The target is a PglD N-terminal domain-containing protein from Fusobacteriaceae.

Target sequence: MTEVILIGAGGHGKVVLDAVLSNPNTDIKIIGFLDDGDINEIHGIKKLGNIKDFVNFKDKKFHIALGNNKFREKIAKELGEENLISIIHKTAYISSISKVGNGTYIGAITVINPECEIGKGCIINTGTIVEHNSYIGDYSHLSYRILVGSESKISSGAMIDMGRIIERNSKIKG

Starting nanobody (VHH), numbered sequentially along the chain: QVQLQESGGGLVQAGGSLRLSCAASGNPVSILDMGWYRQAPGKEREFVAAIESSGSKYYADSVKGRFTISRDNAKNTVYLQMNSLKPEDTAVYYCASGYGDYWGQGTQVTVSS

Here is the predicted structure of the unmutated complex.
Amino acid sequence: MTEVILIGAGGHGKVVLDAVLSNPNTDIKIIGFLDDGDINEIHGIKKLGNIKDFVNFKDKKFHIALGNNKFREKIAKELGEENLISIIHKTAYISSISKVGNGTYIGAITVINPECEIGKGCIINTGTIVEHNSYIGDYSHLSYRILVGSESKISSGAMIDMGRIIERNSKIKG
Amino acid sequence: QVQLQESGGGLVQAGGSLRLSCAASGNPVSILDMGWYRQAPGKEREFVAAIESSGSKYYADSVKGRFTISRDNAKNTVYLQMNSLKPEDTAVYYCASGYGDYWGQGTQVTVSS
């Protein structure tokens, strides 16, 4: 079991936590969360401090469940990106010849087809399809039910709205 | 499904204040991550502020100290209090839930010099 601390206990943090707790085959154990808000517990998982208290958890792994791309990236850089763990919903399909960077969340009913590169610290949310030979830049947030057509390139830090259809061979800045 | 309706925009002189409201329906704002974004003519949409369901608040550097996001769970409404307004704050302001899951129609804010 890899012990992981969640950063962020907002709506996305609850989704990420649910993805772990609902997976009987997971090798991930959420041992607590850090958040700057008033919440002290979610589904039996306790608050360990505010976000900046990550400095007190040496040699721990983290997942940053903050929806804002720039804040997620800032904290990832302060933590050290090597200390981040990806969380992948049990219902997601990821081709064995595609790559997923550290600290990325891949949501329920997501498809990552062959020869894709998914960057670090991304959110690839529920029902999104990334077709073959596509690139998703670091710290991007693809919302629900997006179709990324084959051979597309999405820039780092992009925020792609729910339900968008991106034609094949597209270059998207965000 | 969440529906969002912004209000409170208008014309204001530099140094003035406005309060934007985002009335939500479908889900309580207390369980949503809510945010404000803005888009000036010819520019990309940019993040302004967010309040997460946990109560955590986040601000873009350009508005920190001048803008305050808050919520009123009883009215199912999120607010953006904008103080010390500058001409550079002129934009259409959008309310969003879930960092872009649902968007409002936008409200125009114009800051005259």
């Amino acid at each position: 079991m890899t012990e992981v601390i969640l950063i962020g206990a907002g709506g996305h943090g609850k989704v990420v936590l649910d993805a772990v707790l609902s997976n009987p085959n997971t090798d991930i154990k959420i041992i607590g969360f850090l958040d700057d808000g008033d919440i002290n517990e979610i589904h039996g998982i306790k608050k360990l401090g505010n976000i900046k208290d990550f400095v007190n958890f040496k040699d721990k792994k983290f997942h940053i469940a903050l929806g804002n791309n720039k804040f997620r990236e800032k904290i990832a850089k302060e933590l050290g990106e090597e200390n981040l763990i990806s969380i992948i919903h049990k219902t997601a399909y990821i081709s064995s010849i595609s790559k997923v960077g550290n600290g990325t969340y891949i949501g329920a009913i997501t498809v990552i087809n062959p020869e894709c590169e998914i960057g670090k610290g991304c959110i690839i949310n529920t029902g999104t399809i990334v077709e073959h030979n596509s690139y998703i830049g670091d710290y991007s947030h693809l919302s629900y039910r997006i179709l990324v057509g084959s051979e597309s390139k999405i820039s780092s830090g992009a925020m792609i709205d729910m339900g968008r259809i991106i034609e094949r061979n597209s270059k998207i800045k965000g | 499904q969440v529906q969002l309706q912004e209000s409170g925009g208008g014309l204001v002189q530099a140094g003035g204040s406005l309060r934007l409201s985002c009335a939500a329906s479908g889900n309580p704002v207390s369980i949503l991550d809510m945010g404000w974004y803005r888009q000036a003519p010819g520019k990309e949409r940019e993040f302004v502020a967010a309040i997460e369901s946990s109560g955590s608040k986040y601000y873009a550097d350009s508005v920190k100290g001048r803008f305050t996001i808050s919520r009123d769970n009883a009215k199912n409404t999120v607010y953006l209090q904008m103080n010390s307004l500058k001409p550079e704050d002129t934009a259409v302001y959008y309310c969003a839930s879930g960092y872009g899951d649902y968007w409002g129609q936008g409200t125009q804010v114009t800051v005259s010099s």

All structures and binding effects here are predicted by computation, not measured in a lab.

## S53I, Y58A and Y102G

In complex with the target, the S53I/Y58A/Y102G variant is predicted to lose a lot of affinity relative to the starting design. In the binder's CDR2, S53 hydrogen-bonds to the backbone of target G11 and Y58 rests against target F71, while Y102 in CDR3 contacts target M162. Removing that hydroxyl and both rings leaves no reliable binding mode, and I can't separate the effects.

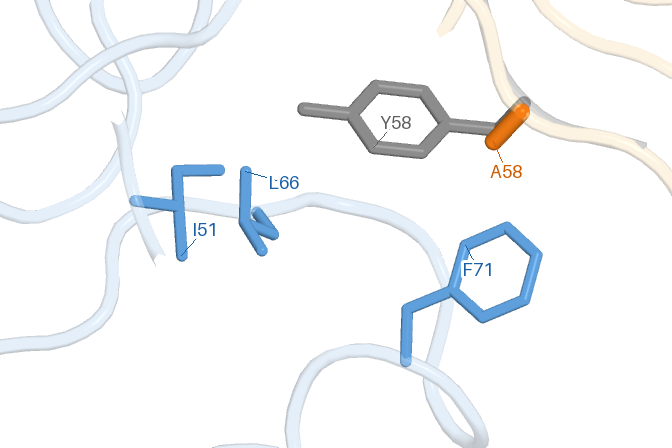
Y58A on the earlier pose, with the old side chain gray, the new one orange, and target I51, L66 and F71 blue. In every panel, a dashed line is a polar contact in that particular model; the description keeps to bonds found in a majority of the models.

## S54A and S56P

The S54A/S56P variant seems, in the model, to bind much more weakly than the starting design. Both CDR2 serines hydrogen-bond to target D35, and S56 also bonds to the backbone of target D36 and G37. Alanine and proline have no hydroxyl to offer this acidic loop, which may be why no convincing complex forms.

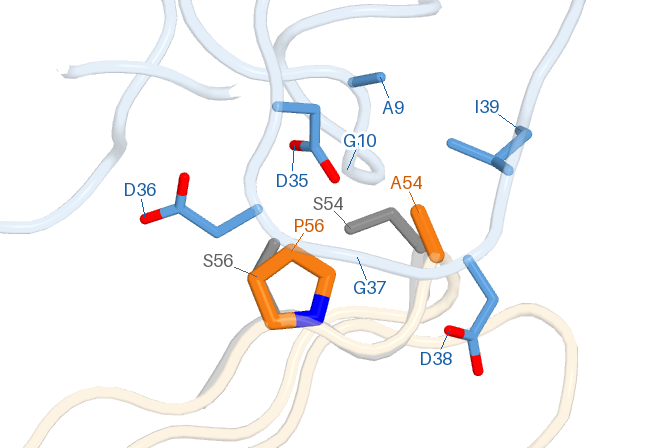
S54A and S56P on the earlier pose, near target D35, D36 and G37.

## G55S, G98S and Y99D

With G55S, G98S and Y99D on the binder, predicted affinity drops sharply. G55 in CDR2 only grazes target G37 and G98 in CDR3 has no lasting contact, but neighboring Y99 lies against target G67 and N68. The variant can't be placed reliably. Trading that ring for a small charged group could be responsible, as could losing glycine flexibility.

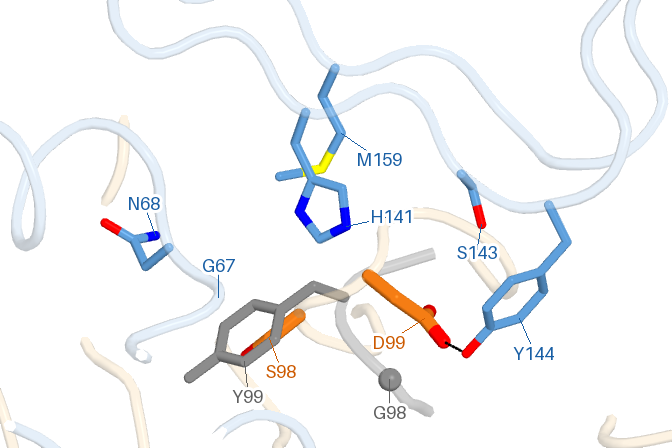
Y99D and G98S near target G67, N68 and H141.

## Y58V and D101M

The Y58V/D101M variant is computed to be strongly affinity-reducing. Binder D101, in CDR3, hydrogen-bonds to target S143 and Y144, a job methionine is poorly suited to. Valine also offers target F71 less surface than tyrosine does. Either could explain why the model finds no dependable fit.

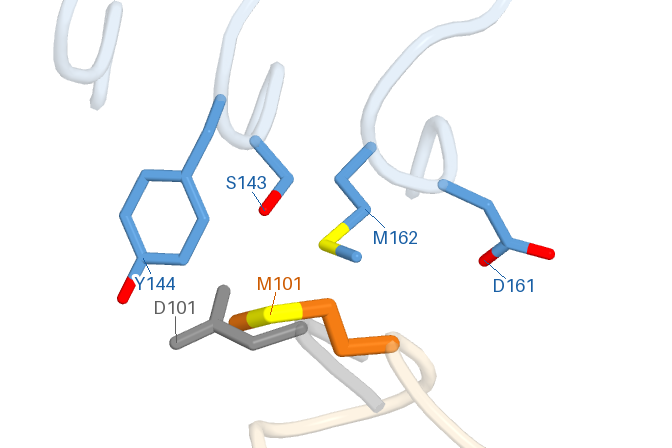
D101M near target S143 and Y144.

## Y58N and D101N

It seems that the Y58N/D101N variant is modelled to bind about as strongly as the starting design, but in a different pose. Binder N58 has no steady partner. N101 leaves target S143 and Y144, instead hydrogen-bonding to target D35 and the D36 backbone and touching I51 and L66. An amide suits that acidic loop better than a carboxylate would, but this tie says little about the original site, so the starting design stays.

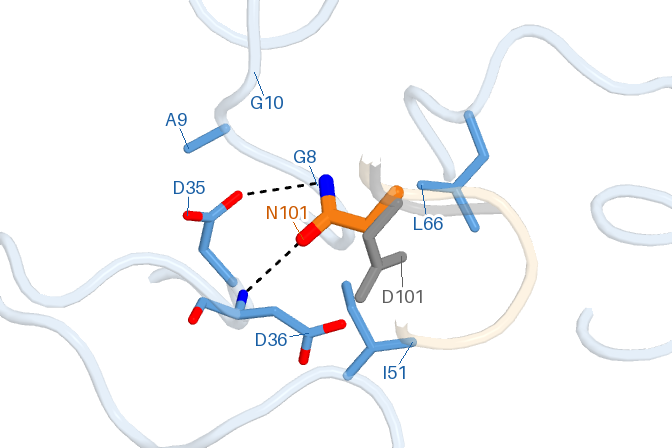
D101N near target D35, D36, I51 and L66, with the old binder laid onto the new pose.

## S54Y, G100P and D101S

For the S54Y/G100P/D101S variant, predicted affinity is far below that of the starting design, and no trustworthy pose emerges. Binder S54 tucks against target A9 and I39, bonds to D35 and pairs backbone to backbone with D38, so tyrosine may be too big there. Proline also stiffens CDR3 where G100 skims target M159 and D161, and S101 lacks the carboxylate that bonded to target S143 and Y144.

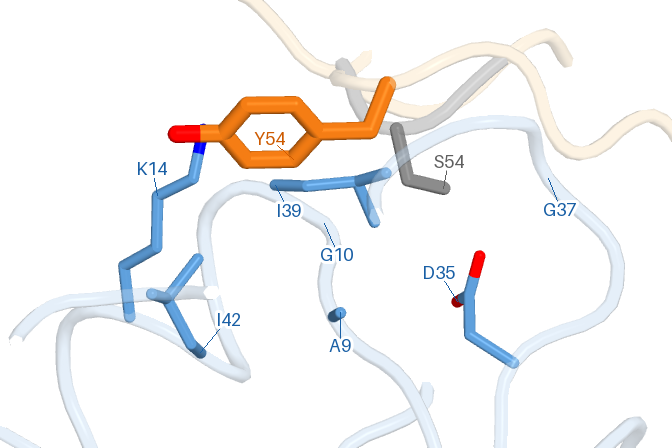
S54Y on the earlier pose, near target A9, D35 and I39.

## D33G, S56F and Y58F

The D33G/S56F/Y58F variant is expected to reduce affinity heavily. D33 in CDR1 sits against target G10 and hydrogen-bonds to the G11 backbone. Glycine removes that side chain, and F56 replaces a hydroxyl bonded to target D35 with a nonpolar ring. The complex becomes too uncertain to read, so I wouldn't conclude anything about the conservative Y58F.

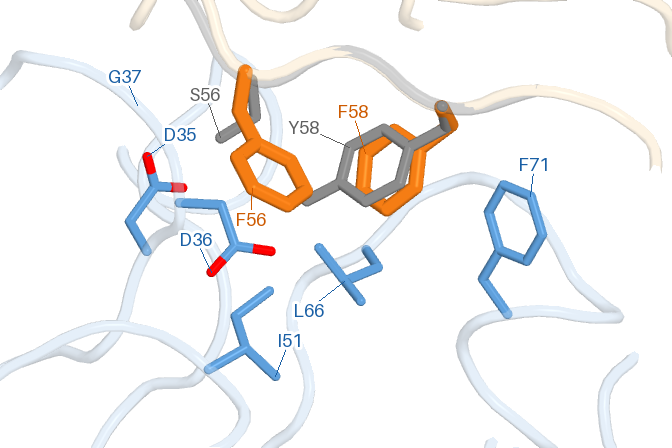
Y58F and S56F on the earlier pose, near target F71 and D35.

## Y58W and Y102A

In the model, the Y58W/Y102A variant appears to bind more strongly than the starting design. Where binder Y58 lay against target F71, the larger W58 also covers I51 and L66, a hydrophobic patch that plausibly suits an indole. Meanwhile, binder A102 gives up the contact with target M162, and binder S56 loses its hydrogen bonds to target D35, D36 and G37, so those are evidently dispensable here. Neither substitution is tested alone, and both carry forward as the best design so far.

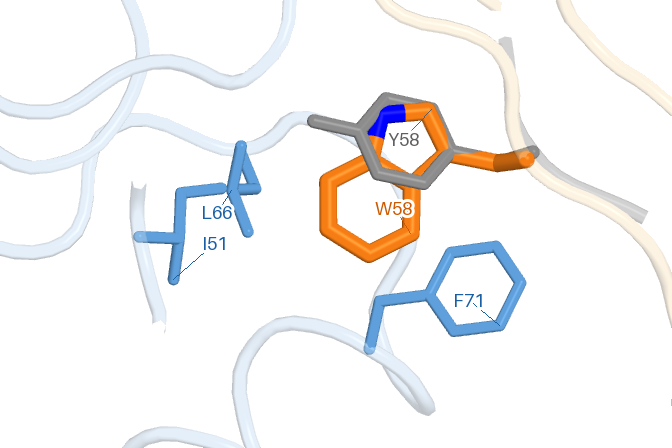
Y58W beside target I51, L66 and F71.

## Y99F and D101G

With Y99F and D101G on the binder, computed affinity decreases relative to the best design so far. F99 stays against target G67, trades N68 for H141 and makes a backbone hydrogen bond to S143. G101 only brushes target M162, whereas the aspartate leaned on and hydrogen-bonded to target Y144. That loss is my main suspect, though the missing hydroxyl at binder position 99 may matter too.

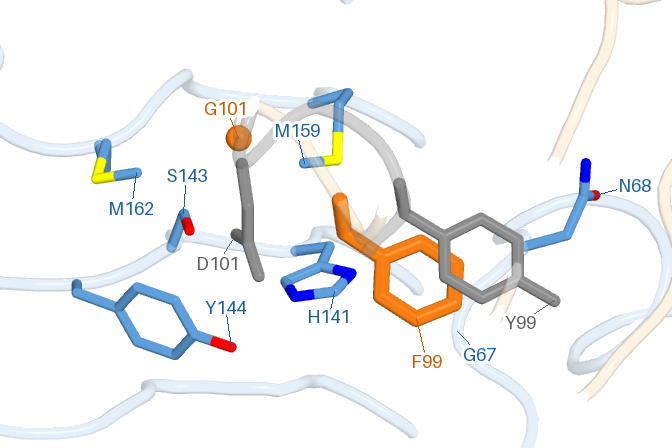
Y99F and D101G near target G67, H141, S143 and Y144.

## E52K and D101L

The E52K/D101L variant is predicted to be strongly affinity-reducing relative to the best design so far. E52 in CDR2 sits close to the like charge of target D35, so lysine looks sensible on paper, but no credible complex results. Leucine can't keep binder D101's hydrogen bond to target Y144, which could mask any benefit from the charge reversal.

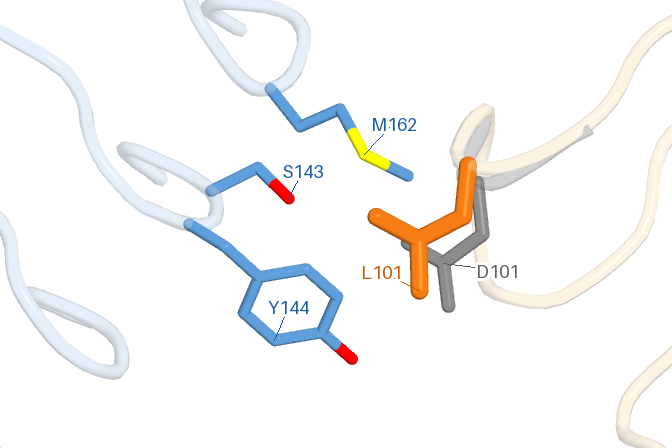
D101L on the earlier pose, near target S143, Y144 and M162.

## W58Y, Y59I and D101E

The W58Y/Y59I/D101E variant seems, by prediction, to bind more strongly than the best design so far. The restored binder Y58 contacts target L66 and F71 but not I51. I59, next along CDR2, grazes F71 just as the tyrosine did. E101 keeps the contact and hydrogen bond with target Y144 on a longer side chain.

Elsewhere, binder S56 regains its bond to target D35, and framework Y37 and F47 gain contacts with target M159 and N68, respectively. Binder D33 slips off target G10, and binder S53 loses a bond to target K14. The gain may reflect a better overall seating, with no single substitution clearly responsible. This is now the best design so far.

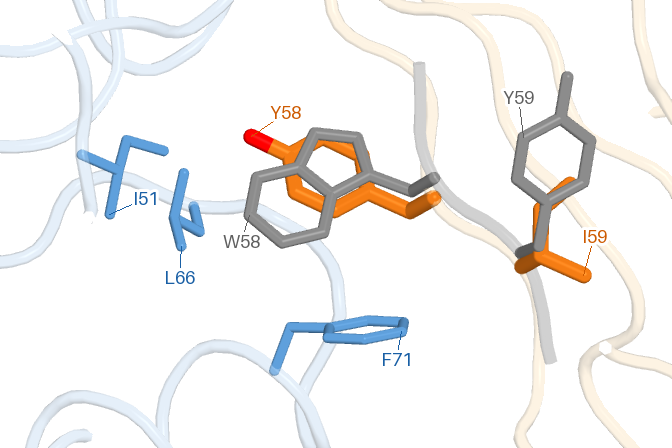
W58Y and Y59I near target I51, L66 and F71.

## E52Y, G55L and I59M

For the E52Y/G55L/I59M variant, predicted affinity falls far below the best design so far, with no well-defined pose. Binder E52 lies against target G10, while G55 and I59 hardly touch target G37 and F71, respectively. Tyrosine removes the like charge near target D35, but it and leucine add bulk that may crowd or distort CDR2.

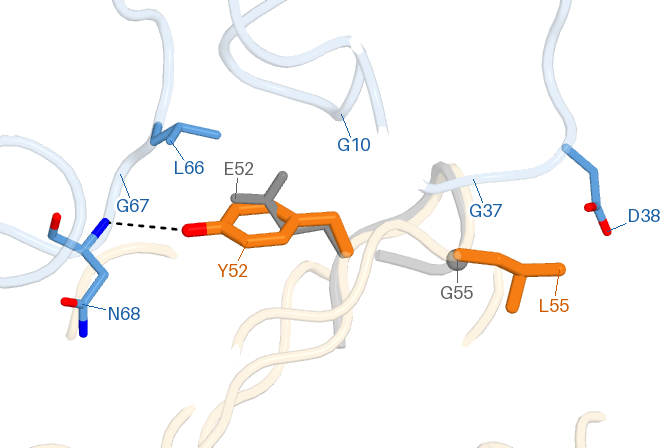
E52Y and G55L near target G10, G37 and D38.

## S53T, I59Y and E101D

The S53T/I59Y/E101D variant is computed to lower affinity relative to the best design so far. Binder T53 keeps the bond to the target G11 backbone and adds one to K14. D101 bonds to target S143 as well as Y144, and Y59 still only grazes target F71. The contacts don't explain the drop, a reminder that extra hydrogen bonds needn't improve a prediction.

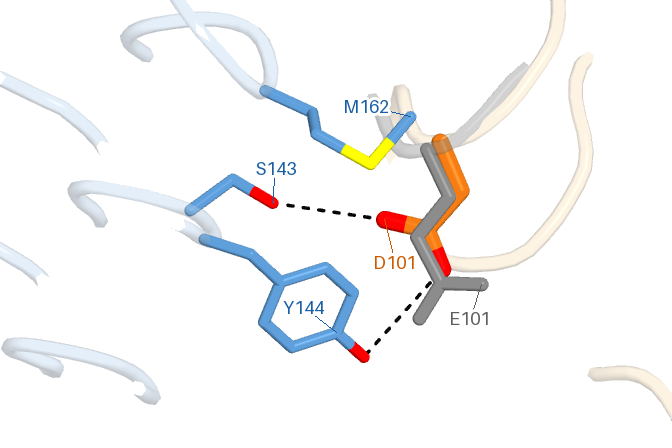
E101D near target S143 and Y144.

## G55S, G100E and E101N

It seems from the modelling that the G55S/G100E/E101N variant binds far less strongly than the best design so far. It has no settled pose. Binder G100 skims target M159, D161 and M162, so glutamate could bring both crowding and repulsion from D161. N101 removes the charge facing target Y144, and S55 again replaces the CDR2 glycine beside target G37.

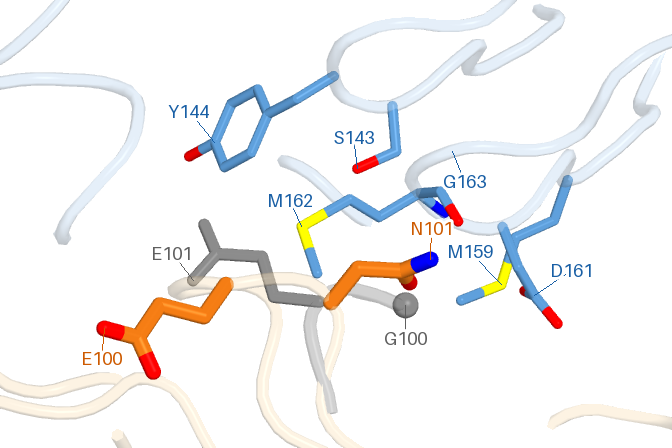
E101N and G100E on the earlier pose, near target Y144 and D161.

## Y58M and I59Y

With Y58M and I59Y on the binder, predicted affinity roughly matches the best design so far. M58 keeps the contact with target F71 but loses L66, and Y59 remains peripheral. Binder S56 loses its bond to target D35, while binder E52 leaves both target G10 and the like charge of D35. These shifts may offset each other, and a flexible hydrophobic chain apparently can stand in for the ring. The variant isn't carried forward.

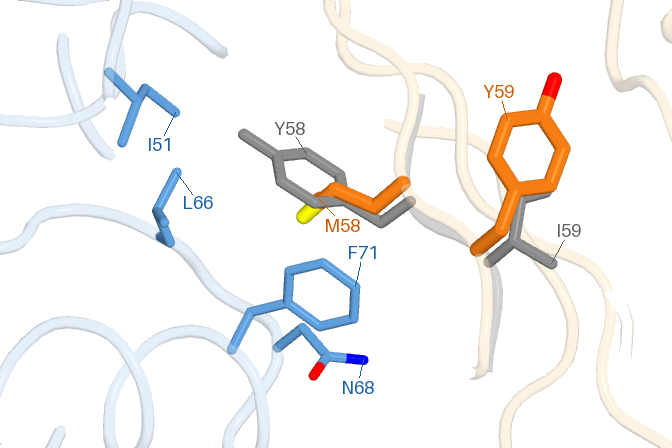
Y58M and I59Y near target L66 and F71.

## What the predictions favor

The best design overall carries Y59I, D101E and Y102A, with tyrosine back at position 58. It is predicted to bind far better than the start, with moderate confidence in the interface.

Final sequence: QVQLQESGGGLVQAGGSLRLSCAASGNPVSILDMGWYRQAPGKEREFVAAIESSGSKYIADSVKGRFTISRDNAKNTVYLQMNSLKPEDTAVYYCASGYGEAWGQGTQVTVSS

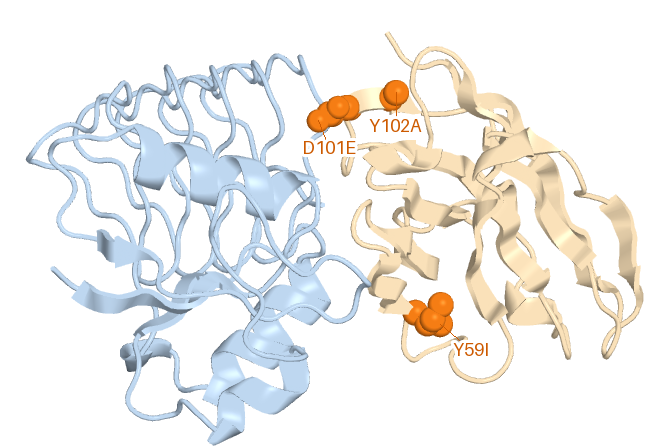
The final complex, with the target pale blue, the binder pale orange, and the side chains that differ from the start as orange spheres.

The predictions favor an acidic residue at binder position 101, facing target Y144. Glutamate appears in the best design, and every uncharged replacement comes with either a predicted loss or a different pose. Position 58 suits a sizable side chain against target F71: tyrosine, tryptophan and methionine all work, although phenylalanine appears only in a poorly scoring combination. Position 102 needs no ring, and 59 tolerates isoleucine or tyrosine.

The rest of the modelled interface argues for keeping the binder's small polar S54 and S56 at target D35, D33 and S53 at the target G11 backbone, and Y99 against target G67, N68 and H141. The framework contributes too, though no variant tests it: R45 forms a salt bridge with target D161, Y37 and W103 contact target M159, and F47 contacts target N68 and F71.

I would avoid adding bulk at binder positions 52 to 56, replacing G55 or G100, or putting a hydrophobic residue at 101. All of these accompany large predicted losses, but always alongside other substitutions, so treat them as cautions rather than isolated effects.